# Nanobody mutations at the surface of HypA

A loop tyrosine is the only aromatic residue at the site studied here on the hydrogenase nickel incorporation protein HypA from the Terrabacteria group. All structures and binding changes were predicted by computation, and none was checked experimentally.

Target sequence: MHEAGLARDLISKAEDLAIADGARRVTAVTVRIGALANVTGEHLREHFAEEAKGTLAEGAVVEVVQGPDGEGALSDPYSMDLLLVGIEVEEGG

Starting nanobody: QVQLVESGGGLVQAGGSLRLSCAASGSIVRFRWIGWYRQAPGKQRELVAAIEPDGSTDYADSVKGRFTLSRDNAKNTVYLQMNSLKPEDTAVYYCNVLSVTEYWGQGTQVTVSS

Folding the sequences together gives this model.
Amino acid sequence: MHEAGLARDLISKAEDLAIADGARRVTAVTVRIGALANVTGEHLREHFAEEAKGTLAEGAVVEVVQGPDGEGALSDPYSMDLLLVGIEVEEGG
Amino acid sequence: QVQLVESGGGLVQAGGSLRLSCAASGSIVRFRWIGWYRQAPGKQRELVAAIEPDGSTDYADSVKGRFTLSRDNAKNTVYLQMNSLKPEDTAVYYCNVLSVTEYWGQGTQVTVSS
Repeated sequence: MHEAGLARDLISKAEDLAIADGARRVTAVTVRIGALANVTGEHLREHFAEEAKGTLAEGAVVEVVQGPDGEGALSDPYSMDLLLVGIEVEEGG
Repeated sequence: QVQLVESGGGLVQAGGSLRLSCAASGSIVRFRWIGWYRQAPGKQRELVAAIEPDGSTDYADSVKGRFTLSRDNAKNTVYLQMNSLKPEDTAVYYCNVLSVTEYWGQGTQVTVSS
């Protein structure tokens, strides 16, 4: 439930970026998972794959990067967040 | 791997302005979260400003209203316009992709004299 909503938000942002660029579809997304976000990359990938069906991001590869932990998490304003930090697209014809 | 090079630092009097540049080799600055960080001697590196792929910007409270991020996709470059500089802004400034935690360039020194 929580992860499905997060996946939908990521997909919506990725679609908006792709549409604004004139791209045909989203082929990959890069998601930064904050150390305190309590979400695993495996669960995120599962929900993303399901929620992406029928969207411009259908079939996109989900790349997961972990945010800083330990002392680094104290300085990370996004330690509790999932951030869409990059996308790759297929250019429009 | 994206390589980012910082430039534009220097010595400036309080109240002055500088514009820092973060130039990427490779093509993809428009689709990446880019952050500017700073580190003063004896302090931890802190995030100062970030620009999202959609152009939205976020700033630390200590610089809001004085610093402005912008992006030039044609030049694959992110700029940090720093106005109304204060001595406490003195630091080495770094840019980085938010998804990378271990690589840091040499940075660019900003020194603000009173």

Numbering is sequential along each chain, and all mutations refer to the nanobody. The starting sequence served as the first working design.

## 1. p.Asp58Leu

Asp58 in the binder's CDR2 formed a hydrogen bond with target Tyr78. Predicted affinity after p.Asp58Leu was greatly reduced, and the mutation was dropped. No reliable pose emerged, but leucine has no polar side-chain group and probably made a poor neighbour for the tyrosine hydroxyl.

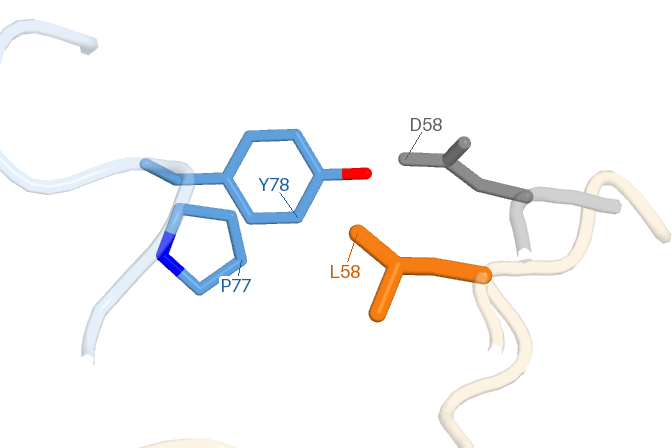
The p.Asp58Leu site, with the old side chain in gray, the new one in orange and target Pro77 and Tyr78 in blue. The close-ups each come from a single predicted structure, whose polar contacts are dashed; the text counts only contacts that most of the models share.

## 2. p.Phe31Ile

Phe31 in CDR1 lay against target Asp21, Ile87 and Val89, and its backbone was hydrogen-bonded to that of Ile87. Our calculations indicated that p.Phe31Ile disfavored complex formation, so phenylalanine stayed. The variant could not be placed with confidence. Isoleucine is also hydrophobic, which suggested that the ring's size or flat shape mattered.

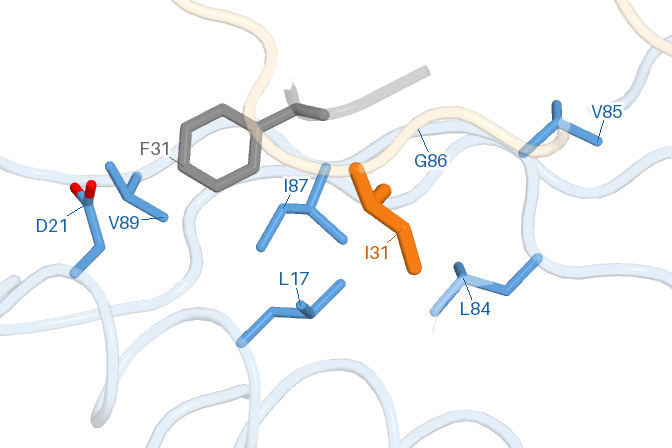
Binder p.Phe31Ile near target Leu17, Asp21, Ile87 and Val89.

## 3. p.Asp54Glu/p.Asp58Gln

In CDR2, Asp54 grazed target Leu17, while Asp58 bonded to target Tyr78. Owing to p.Asp54Glu/p.Asp58Gln, the modelled complex weakened, and both mutations were discarded. Its geometry was uncertain. Glutamine may have lacked a useful charge or been too long, but neither mutation was tested alone.

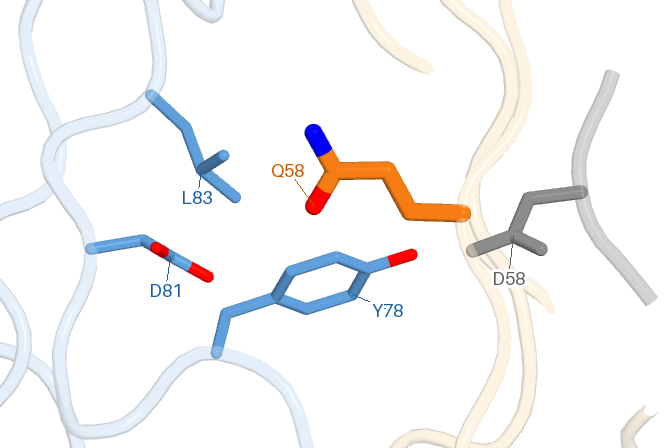
Binder p.Asp58Gln with target Tyr78, Asp81 and Leu83.

## 4. p.Glu52Lys/p.Ser99Thr

Glu52 in CDR2 had no consistent partner, and Ser99 in CDR3 rested on target Val65 and Val85. Computed affinity after p.Glu52Lys/p.Ser99Thr was essentially unchanged, and the pair was not adopted. Lys52 likewise found no partner, and the small Thr99 met the same valines. Hydrogen bonds from binder Phe31 to target Ile87 and from binder Asp58 to target Tyr78 disappeared. The contacts did not explain why these losses were tolerated.

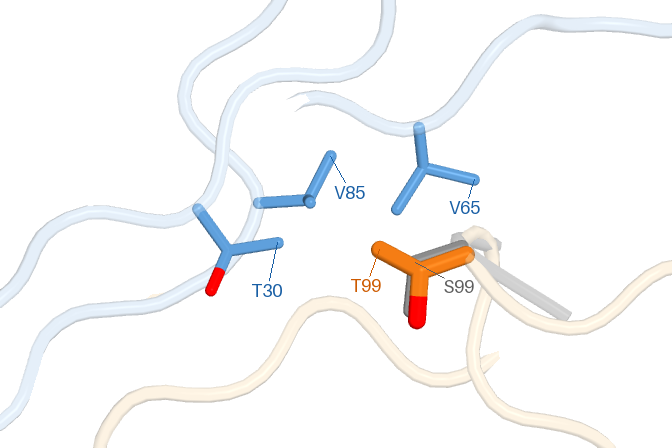
Binder p.Ser99Thr beside target Thr30, Val65 and Val85.

## 5. p.Phe31Glu/p.Thr101Ser

Binder Phe31 contacted target Asp21, Ile87 and Val89, whereas Thr101 in CDR3 made no lasting contact. Our calculations indicated that p.Phe31Glu/p.Thr101Ser strongly disfavored complex formation, and the pair was rejected. No dependable pose resulted. A carboxylate near hydrophobic side chains and acidic target Asp21 was the likelier cause, although the effects were not separated.

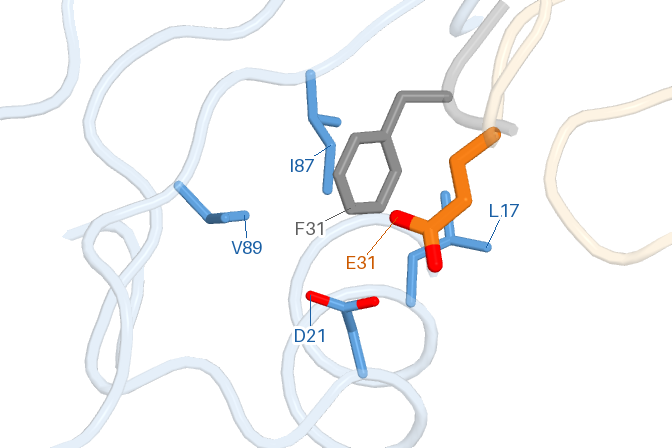
Binder p.Phe31Glu, laid onto the earlier design's pose, with target Leu17, Asp21, Ile87 and Val89.

## 6. p.Leu98Trp

Leu98 in CDR3 touched target Tyr78 and hydrogen-bonded through its backbone to target Arg32. Owing to p.Leu98Trp, the predicted complex strengthened, and this variant became the working design. Trp98 exchanged those contacts for packing against target Val85. The broad indole probably covered this hydrophobic strand surface better than leucine could.

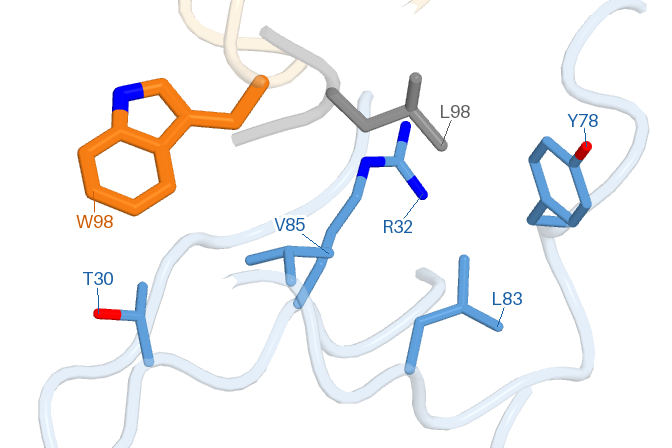
Binder p.Leu98Trp among target Arg32, Tyr78, Leu83 and Val85.

## 7. p.Arg30His

Arg30 in CDR1 formed salt bridges with target Asp21 and Glu91. Expected affinity after p.Arg30His fell sharply, so arginine was retained. The binding arrangement was unresolved. Histidine, being shorter and mostly uncharged at neutral pH, presumably could not sustain the ion pairs.

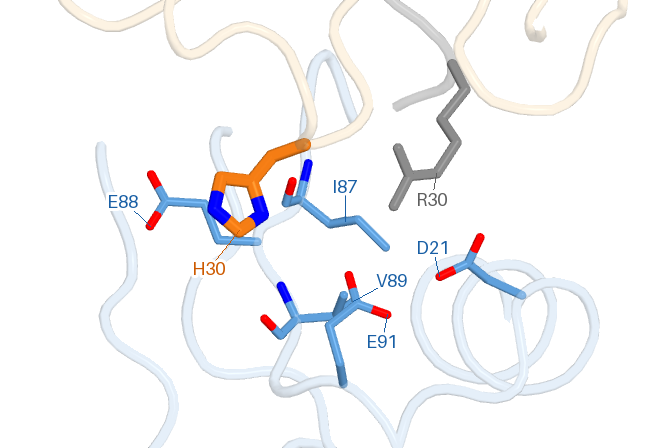
Binder p.Arg30His, superimposed on the earlier design's pose, with target Asp21, Glu88 and Glu91.

## 8. p.Arg32Gly

The binder's own Arg32, in CDR1, lay over target Gly86. Our calculations indicated that p.Arg32Gly disfavored association, and it was set aside. No trustworthy pose was found. Removing the side chain may have both cost packing and loosened the loop.

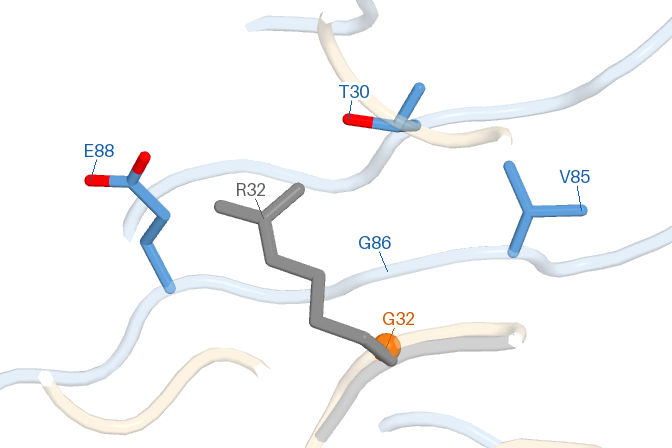
Binder p.Arg32Gly near target Val85, Gly86 and Glu88.

## 9. p.Arg32Leu

This round replaced the same arginine over target Gly86 with leucine. Owing to p.Arg32Leu, the computed complex weakened, and the working design stood.

The pose shifted, with Leu32 meeting target Leu17, Leu84 and Val85 and forming a backbone hydrogen bond with Val85. Binder Val29 reached target Glu88, and binder Arg30 gained a backbone bond to target Ile87. However, Arg30 lost its salt bridge to target Glu91, and binder Phe31 left target Leu17 and Asp21. These losses apparently outweighed the gains.

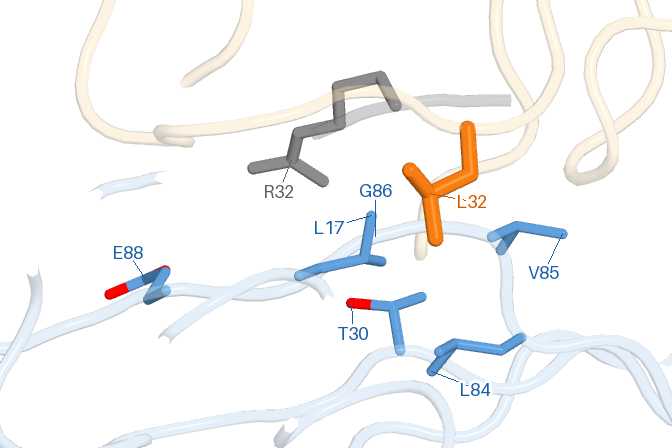
Binder p.Arg32Leu with target Leu17, Leu84, Val85 and Gly86.

## 10. p.Ser99Arg

In the working design, binder Ser99 only brushed target Val65. Predicted affinity after p.Ser99Arg was much lower, and serine was kept. The model offered no firm placement, but a long, charged side chain may have been hard to accommodate beside binder Trp98 and near target Arg32.

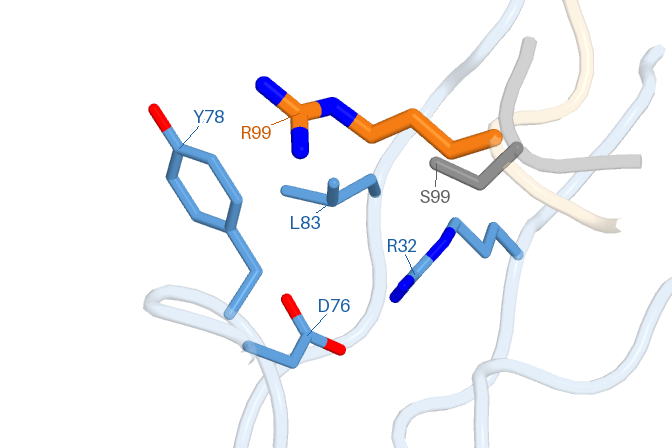
Binder p.Ser99Arg with target Arg32, Asp76, Tyr78 and Leu83.

## 11. p.Phe31Asp

Binder Phe31 spanned target Leu17 and Asp21 on a helix and Ile87 and Val89 on a strand. Our calculations indicated that p.Phe31Asp heavily disfavored complex formation, and it was discarded. No credible pose remained. Aspartate probably sacrificed hydrophobic packing while bringing a like charge close to target Asp21.

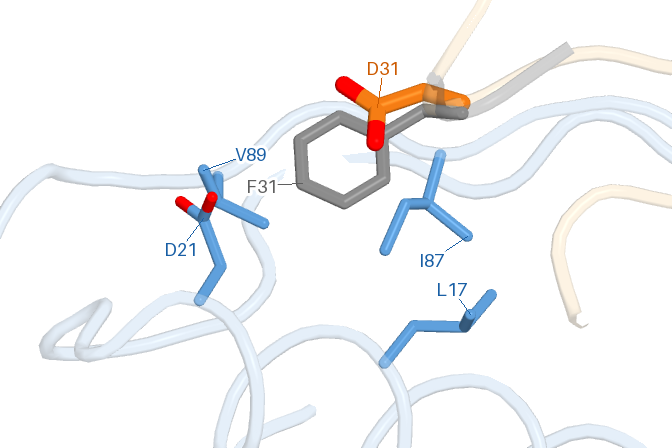
Binder p.Phe31Asp, overlaid on the earlier design's pose, with target Leu17, Asp21, Ile87 and Val89.

## 12. p.Ser99Asn

Asparagine replaced binder Ser99, which lightly touched target Val65. Owing to p.Ser99Asn, the modelled complex weakened greatly, and the mutation was dropped. New contacts could not be assigned reliably. Because asparagine is neutral, the result suggested a restriction on size or shape, consistent with the tolerance of threonine in round 4.

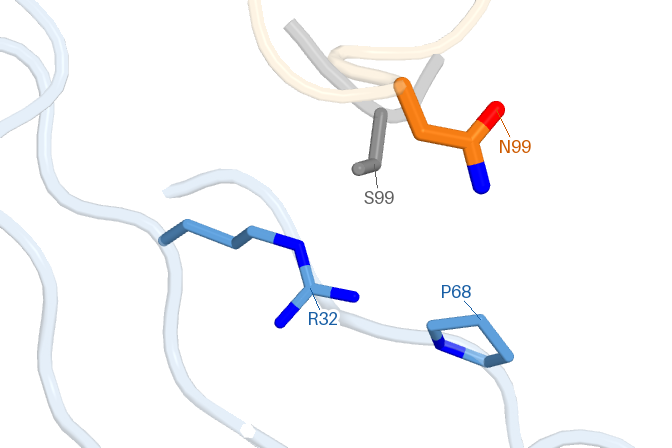
Binder p.Ser99Asn with target Arg32 and Pro68.

## 13. p.Arg32Phe

An aromatic ring took the place of binder Arg32, which covered target Gly86. Computed affinity after p.Arg32Phe was reduced, so arginine remained. Phe32 contacted target Leu17, Val85, Gly86 and Ile87 and bonded to the Val85 backbone, while binder Phe31 lost target Leu17. As with leucine, a hydrophobic residue here may have competed with its neighbour for the same patch.

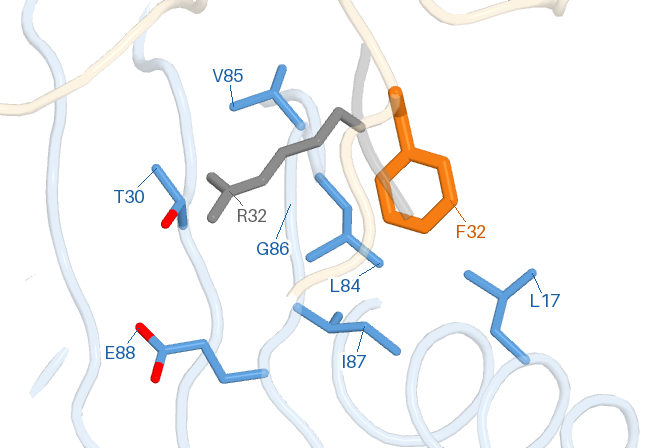
Binder p.Arg32Phe near target Leu17, Val85, Gly86 and Ile87.

## 14. p.Phe31Pro

Binder Phe31 supplied both ring packing and a backbone hydrogen bond to target Ile87. Our calculations indicated that p.Phe31Pro strongly disfavored binding, and it was rejected. The variant had no well-defined pose. Proline lacks a backbone amide hydrogen and restricts the chain, so it may have disrupted backbone pairing as well as packing.

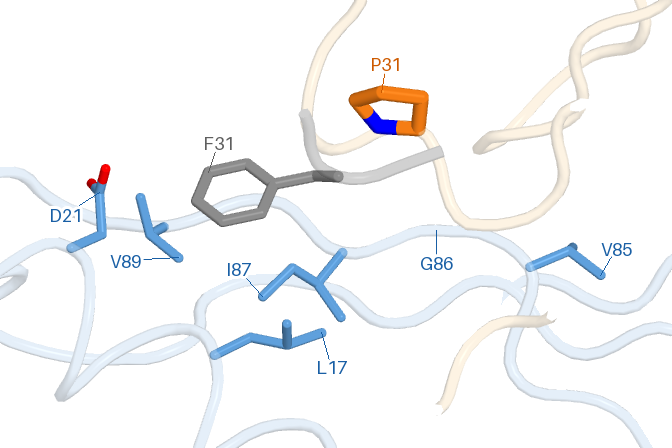
Binder p.Phe31Pro, laid onto the earlier design's pose, with target Leu17, Asp21, Ile87 and Val89.

## 15. p.Phe31Asn/p.Ser99Asp

Binder Phe31 bridged the target's helix and strand, and binder Ser99 skimmed target Val65. Owing to p.Phe31Asn/p.Ser99Asp, the predicted complex weakened, and neither mutation was kept. Losing the ring plausibly contributed. Without a reliable pose, it was unclear why the pair did less harm than several single mutations at these positions.

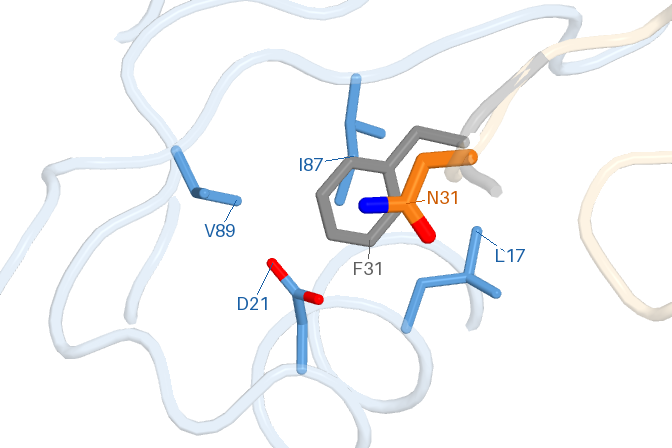
Binder p.Phe31Asn beside target Leu17, Asp21, Ile87 and Val89.

## 16. p.Val29Ser/p.Glu52Phe

Neither Val29 in CDR1 nor Glu52 in CDR2 engaged the target consistently. Predicted affinity after p.Val29Ser/p.Glu52Phe improved greatly, and both mutations entered the working design. Ser29 hydrogen-bonded to the backbone of target Ile87, and Phe52 settled against target Tyr78 and Leu83. A small hydroxyl probably suited the exposed strand backbone, and a phenyl ring the aromatic and aliphatic patch. Their separate contributions were not established.

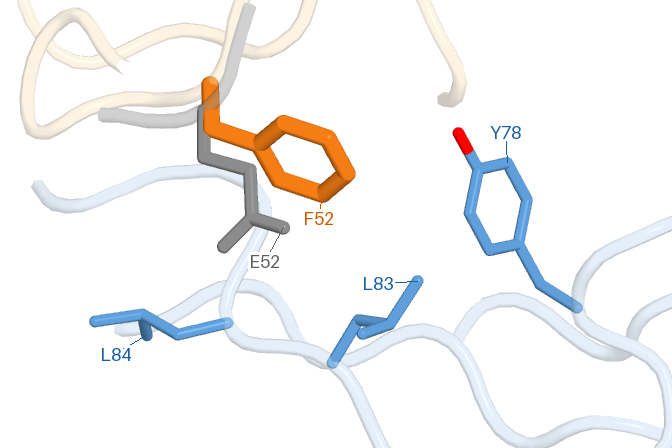
Binder p.Glu52Phe with target Tyr78, Leu83 and Leu84.

## The resulting design and the preferences of HypA

The best design carried p.Val29Ser/p.Glu52Phe/p.Leu98Trp. It was predicted to bind far better than the starting nanobody, with moderate confidence in the modelled interface.

Final sequence: QVQLVESGGGLVQAGGSLRLSCAASGSISRFRWIGWYRQAPGKQRELVAAIFPDGSTDYADSVKGRFTLSRDNAKNTVYLQMNSLKPEDTAVYYCNVWSVTEYWGQGTQVTVSS

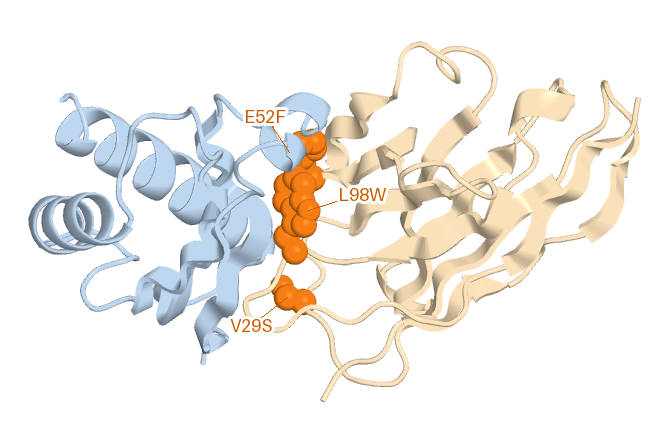
The final complex, with the target in pale blue, the binder in pale orange and side chains that differ from the start as orange spheres.

The predictions favored a CDR1 that followed the target strand, with binder Phe31 and Trp33 making backbone bonds to target Ile87 and Val85. Phenylalanine outperformed every replacement at binder position 31, and Arg30 supplied a long, positive side chain for target Asp21. Around target Tyr78 and Leu83, the preferred binder presented aromatic Trp98 and Phe52, while its Leu47 and Asp58 met the tyrosine. Phe52 and the hydrogen-bonding Ser29 were supported only as a pair.

On the binder, the calculations argued against acidic residues or proline at position 31, histidine at 30, leucine at 58, and arginine or asparagine in place of the small hydroxyl side chain at 99. They also favored keeping arginine at 32, where glycine fared worse and hydrophobic replacements gained contacts while Phe31 lost some of its own.